# A nanobody against a bacterial TLDc domain protein

The starting design is a nanobody with no reliably predicted seat on its target, a bacterial TLDc domain-containing protein. All structures and outcomes here are computed, and none has been tested by experiment.

Target sequence, possibly a single domain: MRIVKMERRSGGCDYWAIASSSYKTSNLWGFLSQLQSNTDVLIAMAKESDMNGCLNMFHIFTVESNVYIGCVCNKFTPEKCILLKDDTRYFFKTTKQGFINLAHQWVKIYEQGPPGISIEEVSSDEWQVESMTKQDIEHYKELADRKTGLILGGTARNEKNDASIQQ

Starting nanobody: QVQLVESGGGSVQAGGSLRLSCAASGYTISNNAMAWFRQAPGKGDERVAVIYTLLSATNYADSVKGRFTISQDNAKNTVYLQMNSLKPEDTALYYCASSKYYSGPSDFTNWGQGTQVTVSS

Computed backbone of the complex, before any changes:
Amino acid sequence: MRIVKMERRSGGCDYWAIASSSYKTSNLWGFLSQLQSNTDVLIAMAKESDMNGCLNMFHIFTVESNVYIGCVCNKFTPEKCILLKDDTRYFFKTTKQGFINLAHQWVKIYEQGPPGISIEEVSSDEWQVESMTKQDIEHYKELADRKTGLILGGTARNEKNDASIQQ
Amino acid sequence: QVQLVESGGGSVQAGGSLRLSCAASGYTISNNAMAWFRQAPGKGDERVAVIYTLLSATNYADSVKGRFTISQDNAKNTVYLQMNSLKPEDTALYYCASSKYYSGPSDFTNWGQGTQVTVSS
């Protein structure tokens, strides 16, 4: 289960990860953080049959029915990208349909300008994007390791604290 | 006012190459959808290539994949179409289009006048 919790920040990046279930989501949230308010291009690209582009260091591309995002733009040749596409150290991977659904939800939630945004894989390559309150943000900051931002168990919800989301 | 001016068309033998340019003025191309379209005699418009300039993300019509390459030069405010291995069926009026604000495939709002490409066998 891939999960990342992001807080709205001022400056160059609008939202920044404060908690995640693993480092495997880093390229997803890094890409979205760099995209900022340019959310309409995300929807336009999601409608294309193929993707192949770079945003700063983030390379996004499609192979068959999968989308890959890696911080390897101008560092990997196209051949190296294909060779290593399934290596989670270099690439975030999801299905094209999963990415399209994630992108539409991200744009909708981003437009609301919430204090934080939650991205959760609720089933294989099926994504849920939701707004977070300031209370939710403080909760996840307390759960996450202060150096790494990682949450034990990987699902980002402490089962003992599920009631805290209702505060 | 936004203006798109194409250049680089001409006549070439089959198997040859041409490079088209689309120079933009009145805005900066750094965050736009820019595309090349073509219209052959008796046919409708075909989008042959598109570039989303923020990401330099590209897409091509199946009929030109592997032969045509769209690219951008933000410093010159220009988009290019490199056309290799040209065929007689590539004969058409080629024109560029742009959209600063878009939400779908038909949202191009600025159009150039076009440059003719003729490929003889």

Numbering runs sequentially along each chain, not by an antibody scheme. Every mutation is in the binder, and each variant is built on and compared with the best so far, the working design.

## The CDR2 and CDR3 loops

The first variant combines Tyr52Phe and Leu55Phe in CDR2 with Tyr102Arg in CDR3, at positions with no assignable contacts. Its predicted hold on the target is looser. It too lacks a dependable pose, so contacts offer no explanation.

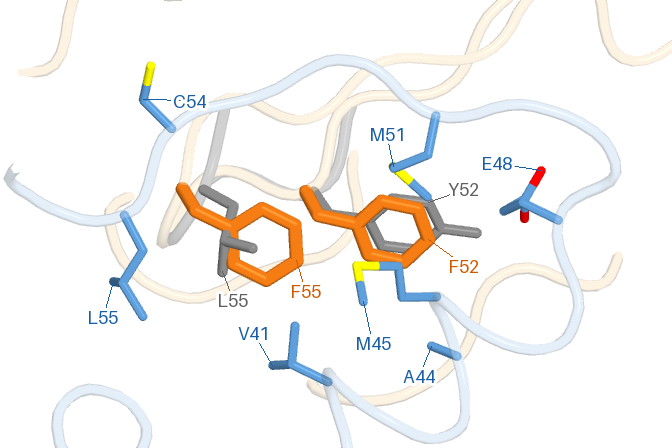
Leu55Phe and Tyr52Phe near target Val41, Met45 and Cys54, with old side chains gray, new ones orange and target residues blue. Here and below, any dashes link polar atoms that lie close in one sampled model; only those that persist from model to model count as bonds in the text.

Ala57Ser adds a hydroxyl to a CDR2 residue whose partners are likewise unknown. So edited, the nanobody is predicted to bind far more strongly, and it becomes the working design. A defined pose emerges, with Ser57 resting against target Met45 and hydrogen-bonding to the backbone of target Asn52. That bond, impossible for an alanine side chain, probably helps locate the loop.

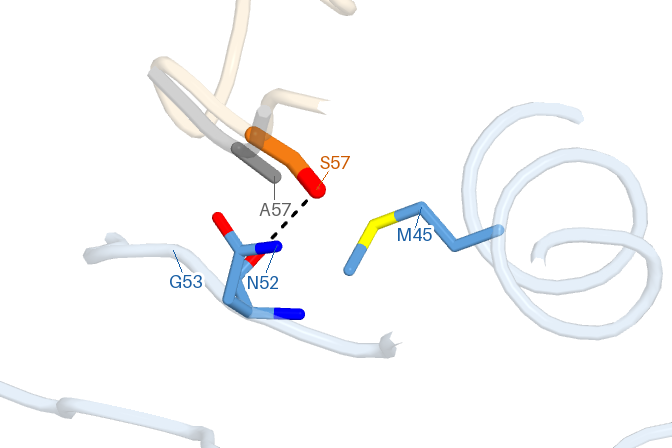
Ala57Ser beside target Met45, Asn52 and Gly53.

Tyr52Thr, Leu54Gly and Ser57Tyr come together. Besides the serine's contacts, they involve those of Tyr52 with target Val41, Ala44, Met45 and Glu48, and of Leu54 with target Asn38 and Leu55. What they produce is much weaker predicted binding, with no clear pose. Lost packing or crowding at position 57 could be responsible.

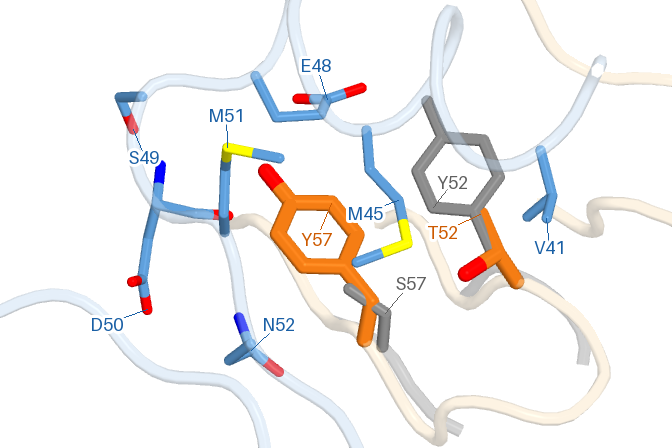
Tyr52Thr and Ser57Tyr laid onto the earlier pose, near target Val41, Met45, Glu48 and Asn52.

The next variant carries Tyr52Ile, Tyr102Arg and Phe108Tyr. Tyr52 hydrogen-bonds to target Glu48, Tyr102 lies against target Asp40, Val41 and Ala44, and Phe108 has no lasting contact. The set is expected to raise affinity and is carried forward. Ile52 still touches target Ala44 and Met45, Tyr108 stays clear, and Arg102 meets target Ile43 and forms salt bridges with Asp40 and Glu111. Charge pairing may contribute, though Tyr102Arg also appeared in the unsuccessful first variant and is never tested alone.

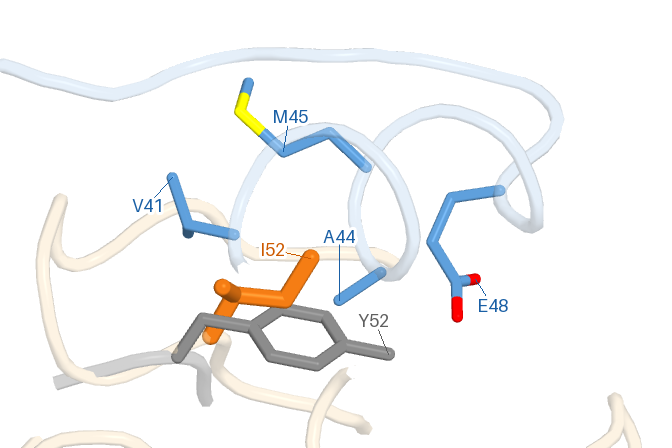
Tyr52Ile beside target Val41, Ala44, Met45 and Glu48.

## Along the target helix and its adjoining loop

Leu54Tyr, Ser103Arg and Gly104Ser enlarge three residues. Leu54 touches target Asn38 and Val41, while the Ser103 backbone hydrogen-bonds to target Lys47, which Gly104 grazes. The model expects greatly diminished binding. No pose is dependable; an arginine near that lysine may be repelled, or the added bulk may not fit.

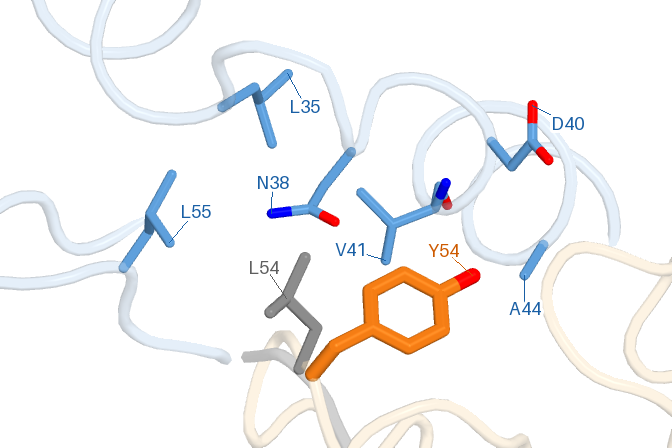
Leu54Tyr laid onto the earlier pose, near target Leu35, Asn38 and Val41.

Leu54Arg and Ser103Ile revisit two of those sites, joined by Asn59Trp. Asn59 hydrogen-bonds to target Ser49 and the Asp50 backbone. The computed verdict on binding is much worse, and the pose is unresolved. Tryptophan probably cannot reproduce the small amide's bonds, although any of the three could be at fault.

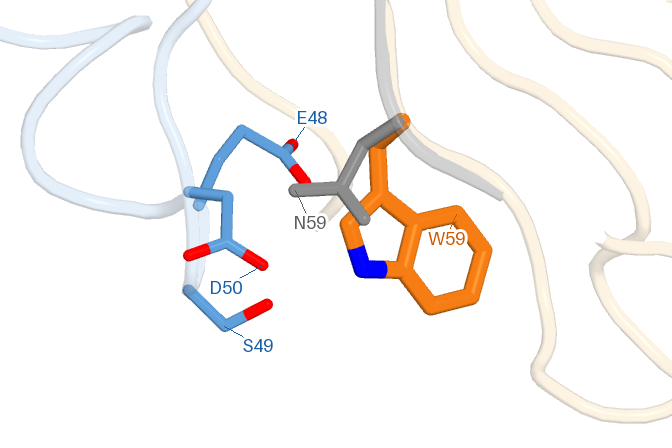
Asn59Trp laid onto the earlier pose, beside target Glu48, Ser49 and Asp50.

Ser57Gly, Tyr101Phe and Ser103Ala each remove a hydroxyl. Ser57 bonds to target Asn52, Tyr101 covers target Asp40, Val41 and Ala44, and the backbones of Tyr101 and Ser103 bond to target Lys47. The modelled hold is far looser, with no settled placement. Losing the Ser57 bond while making CDR2 more flexible is one possible cause.

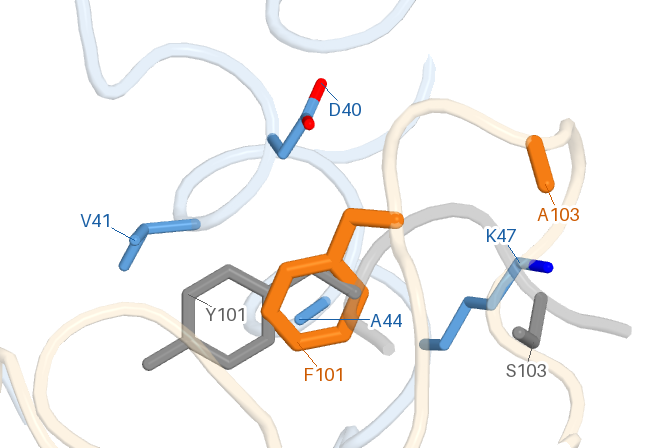
Tyr101Phe and Ser103Ala near target Asp40, Val41, Ala44 and Lys47.

Asn59Arg, Arg102Leu and Gly104Gln replace the amide bonded to the target loop, the arginine paired with target Asp40 and Glu111, and the glycine beside target Lys47. This variant is predicted to bind much less strongly and cannot be placed reliably. Leucine cannot form salt bridges, which may be part of the cost.

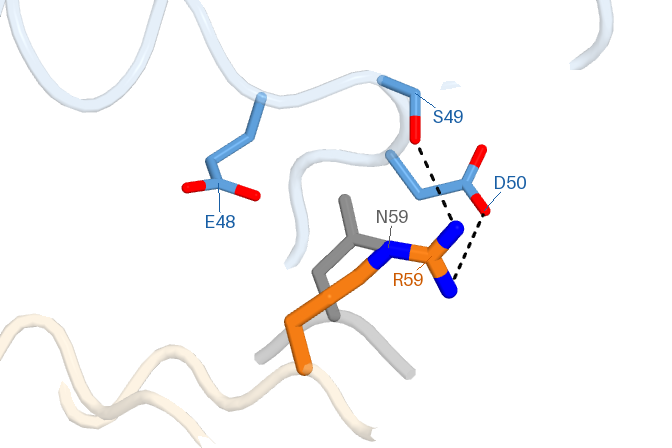
Asn59Arg beside target Glu48, Ser49 and Asp50.

Tyr101Ser, alone, removes the ring lying over target Asp40, Val41 and Ala44. The result is far weaker predicted binding. Ser101 makes no persistent contact, and binder Leu55 loses its packing against target Phe31, Gly53 and Cys54. The ring therefore seems to support an orientation that also seats CDR2.

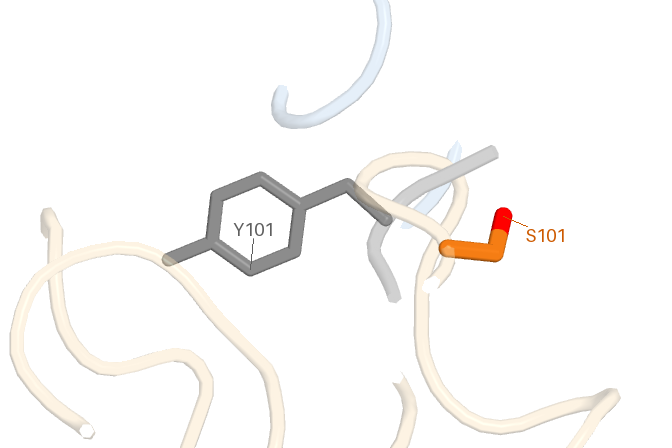
Tyr101Ser, with the old binder laid onto the new pose and no target residue close enough to draw.

Ser57Ala, Ser99Gly and Arg102Tyr alter the serine bonded to target Asn52, a serine with no regular partner, and the salt-bridging arginine. Together they are expected to lower affinity sharply. The pose becomes uncertain, plausibly because both loops give up polar anchors at once.

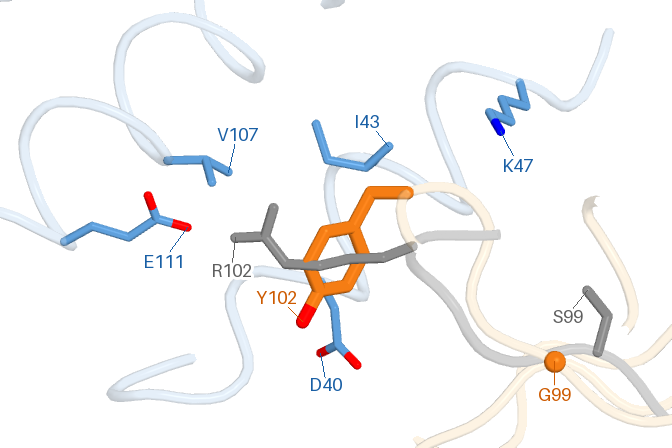
Arg102Tyr and Ser99Gly near target Asp40, Ile43, Lys47 and Glu111.

Asn59Val changes only the residue bonded to target Ser49 and Asp50. The model expects severely diminished binding and finds no convincing pose. Valine is similar in size but branched and nonpolar, suggesting that this target loop needs a hydrogen-bonding partner.

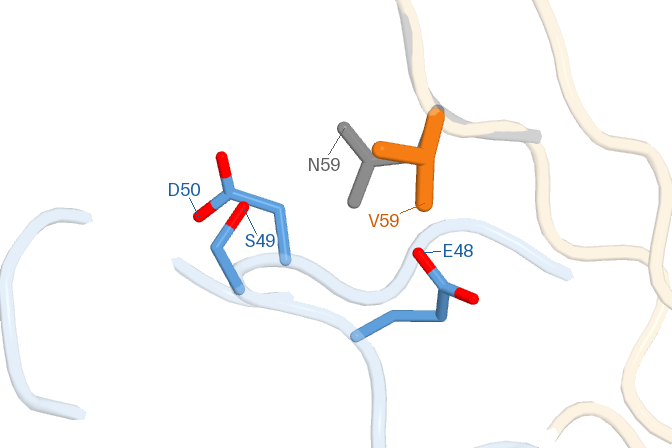
Asn59Val laid onto the earlier pose, beside target Glu48, Ser49 and Asp50.

## The hydrophobic patch and its polar surroundings

Asn31Lys, in CDR1, accompanies Leu55Phe and Ser57Ala. Asn31 has no stable contact, and Ser57 bonds to target Asn52. Binder Leu55 nestles among target Phe31, Val41, Met45, Gly53, Cys54 and Leu55, its backbone bonded to that of Cys54. The predicted verdict is worsened binding. Phe55 reaches target Leu35 and Ile60, Lys31 only brushes target Asn38, Ala57 lacks the serine's bond, and Asn59 trades its bond to target Ser49 for one to Glu48. Disturbed hydrogen bonding may outweigh the extra packing.

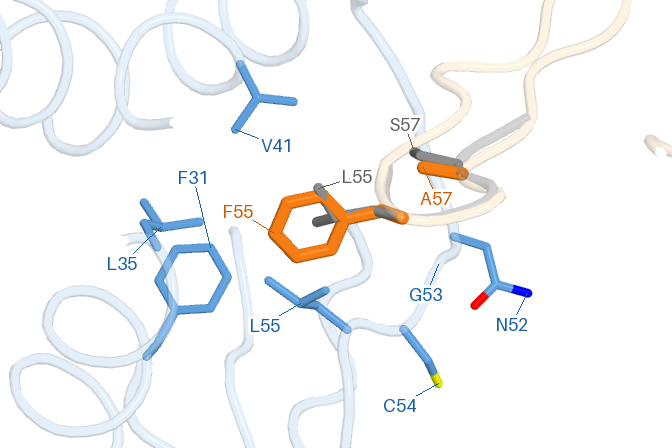
Leu55Phe and Ser57Ala near target Phe31, Leu35, Asn52 and Cys54.

Ser99Arg, Gly104Asp and Pro105Val all fall in CDR3, where Ser99 has no target partner, Gly104 skims target Lys47 and Pro105 leans on it. The predicted hold is firmer, and this variant becomes the working design. Arg99 forms a salt bridge with target Glu48, while Asp104 and Val105 meet the lysine much as their predecessors did. The new bridge is the likeliest reason, though no variant isolates it.

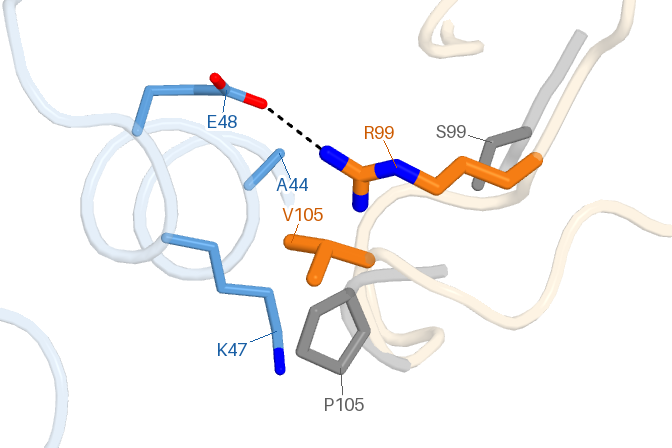
Pro105Val and Ser99Arg near target Ala44, Lys47 and Glu48.

Leu55Pro replaces the leucine now touching target Phe31, Val41, Gly53 and Cys54. The edited nanobody is predicted to bind far less strongly, without a defined pose. Proline restricts the backbone and lacks an amide hydrogen, so it probably disrupts the main-chain pairing with target Cys54 as well as the packing.

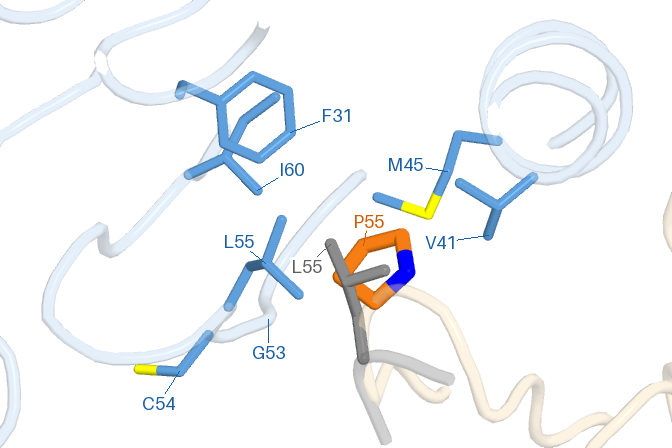
Leu55Pro laid onto the earlier pose, near target Phe31, Val41, Gly53 and Cys54.

Asn59His exchanges one polar residue for another. The asparagine currently lies against target Glu48 and Asp50 and bonds to Ser49 and the Asp50 backbone. The exchange produces weaker predicted binding. His59 keeps the Glu48 contact and the backbone bond but loses the rest, apparently making it only a partial substitute.

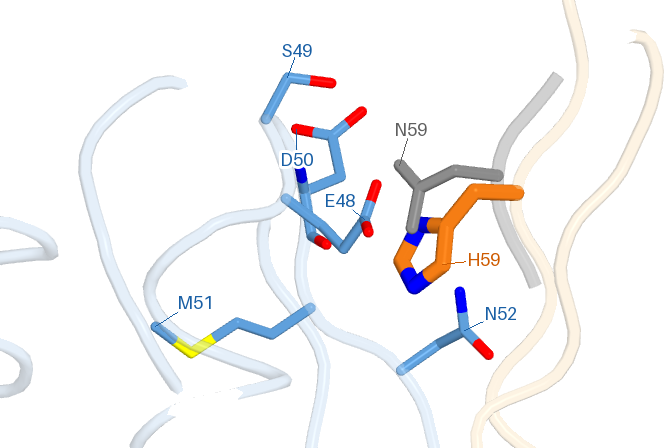
Asn59His beside target Glu48, Ser49 and Asp50.

Leu54Phe, Tyr101Pro and Arg102Tyr change the leucine against target Asn38 and Val41, the ring over the helix, and the arginine paired with target Asp40 and Glu111. Affinity is expected to fall steeply, and no pose is trustworthy. Removing the ring and the charge together could explain this, though their shares cannot be separated.

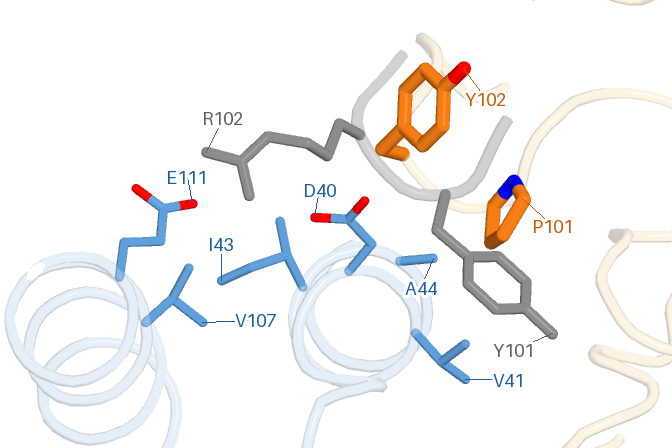
Arg102Tyr and Tyr101Pro near target Asp40, Val41, Ala44 and Glu111.

Leu55Phe returns on its own, at the site facing target Phe31, Val41, Gly53 and Cys54. The model expects greatly diminished binding. Phe55 keeps the backbone bond and adds target Leu35, Met45, Leu55 and Ile60, while binder Asn59 loses its packing against target Glu48. These contacts do not readily explain so large a loss, although the bigger ring may displace CDR2.

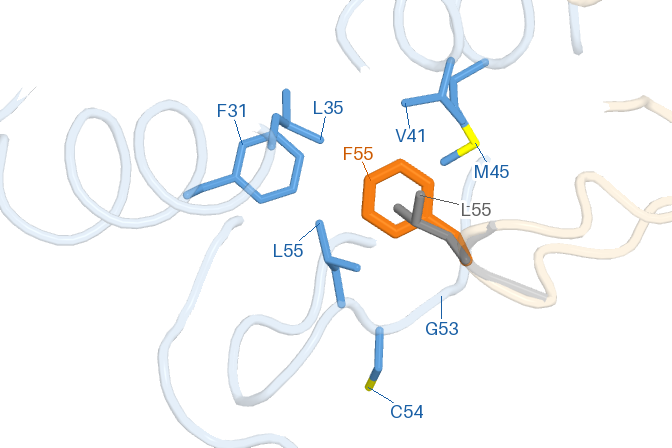
Leu55Phe among target Phe31, Leu35, Val41, Met45 and Cys54.

## The interface as a whole

The best design carries Tyr52Ile, Ala57Ser, Ser99Arg, Tyr102Arg, Gly104Asp, Pro105Val and Phe108Tyr. It has a confidently modelled interface and is predicted to bind far better than the start.

Final sequence: QVQLVESGGGSVQAGGSLRLSCAASGYTISNNAMAWFRQAPGKGDERVAVIITLLSSTNYADSVKGRFTISQDNAKNTVYLQMNSLKPEDTALYYCASRKYRSDVSDYTNWGQGTQVTVSS

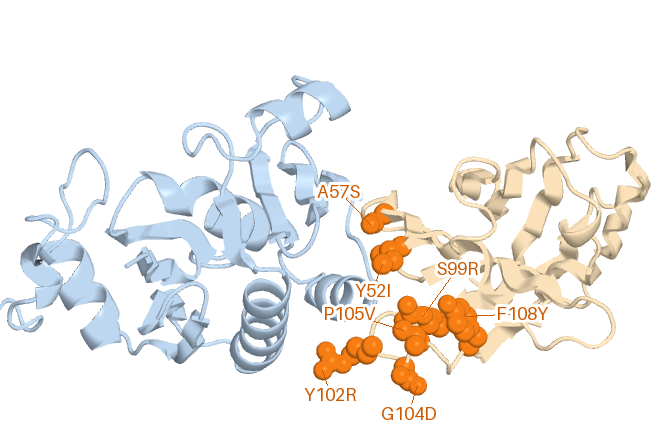
The final complex, with the target pale blue, the binder pale orange and side chains that differ from the start as orange spheres.

The predictions favor a binder that covers the target helix around Val41, Ala44 and Met45 with aliphatic residues at positions 52 and 54 and a tyrosine at 101. Binder position 55 does best as leucine, facing target Phe31 with its backbone paired to Cys54. Small polar side chains suit the neighbouring sites: Ser57 for the target Asn52 backbone, and Asn59 for target Ser49 and Asp50.

Around this centre, the favored design answers acids with arginines. Arg102 pairs with target Asp40 and Glu111, and both Arg99 and framework Arg47 with target Glu48, while Val105 rests against target Lys47. Support for the introduced arginines comes only from combined mutations.

The predictions disfavor proline or phenylalanine at binder position 55, valine or histidine at 59, and serine in place of the ring at 101. A side chain that touches more of this target does not necessarily improve predicted binding.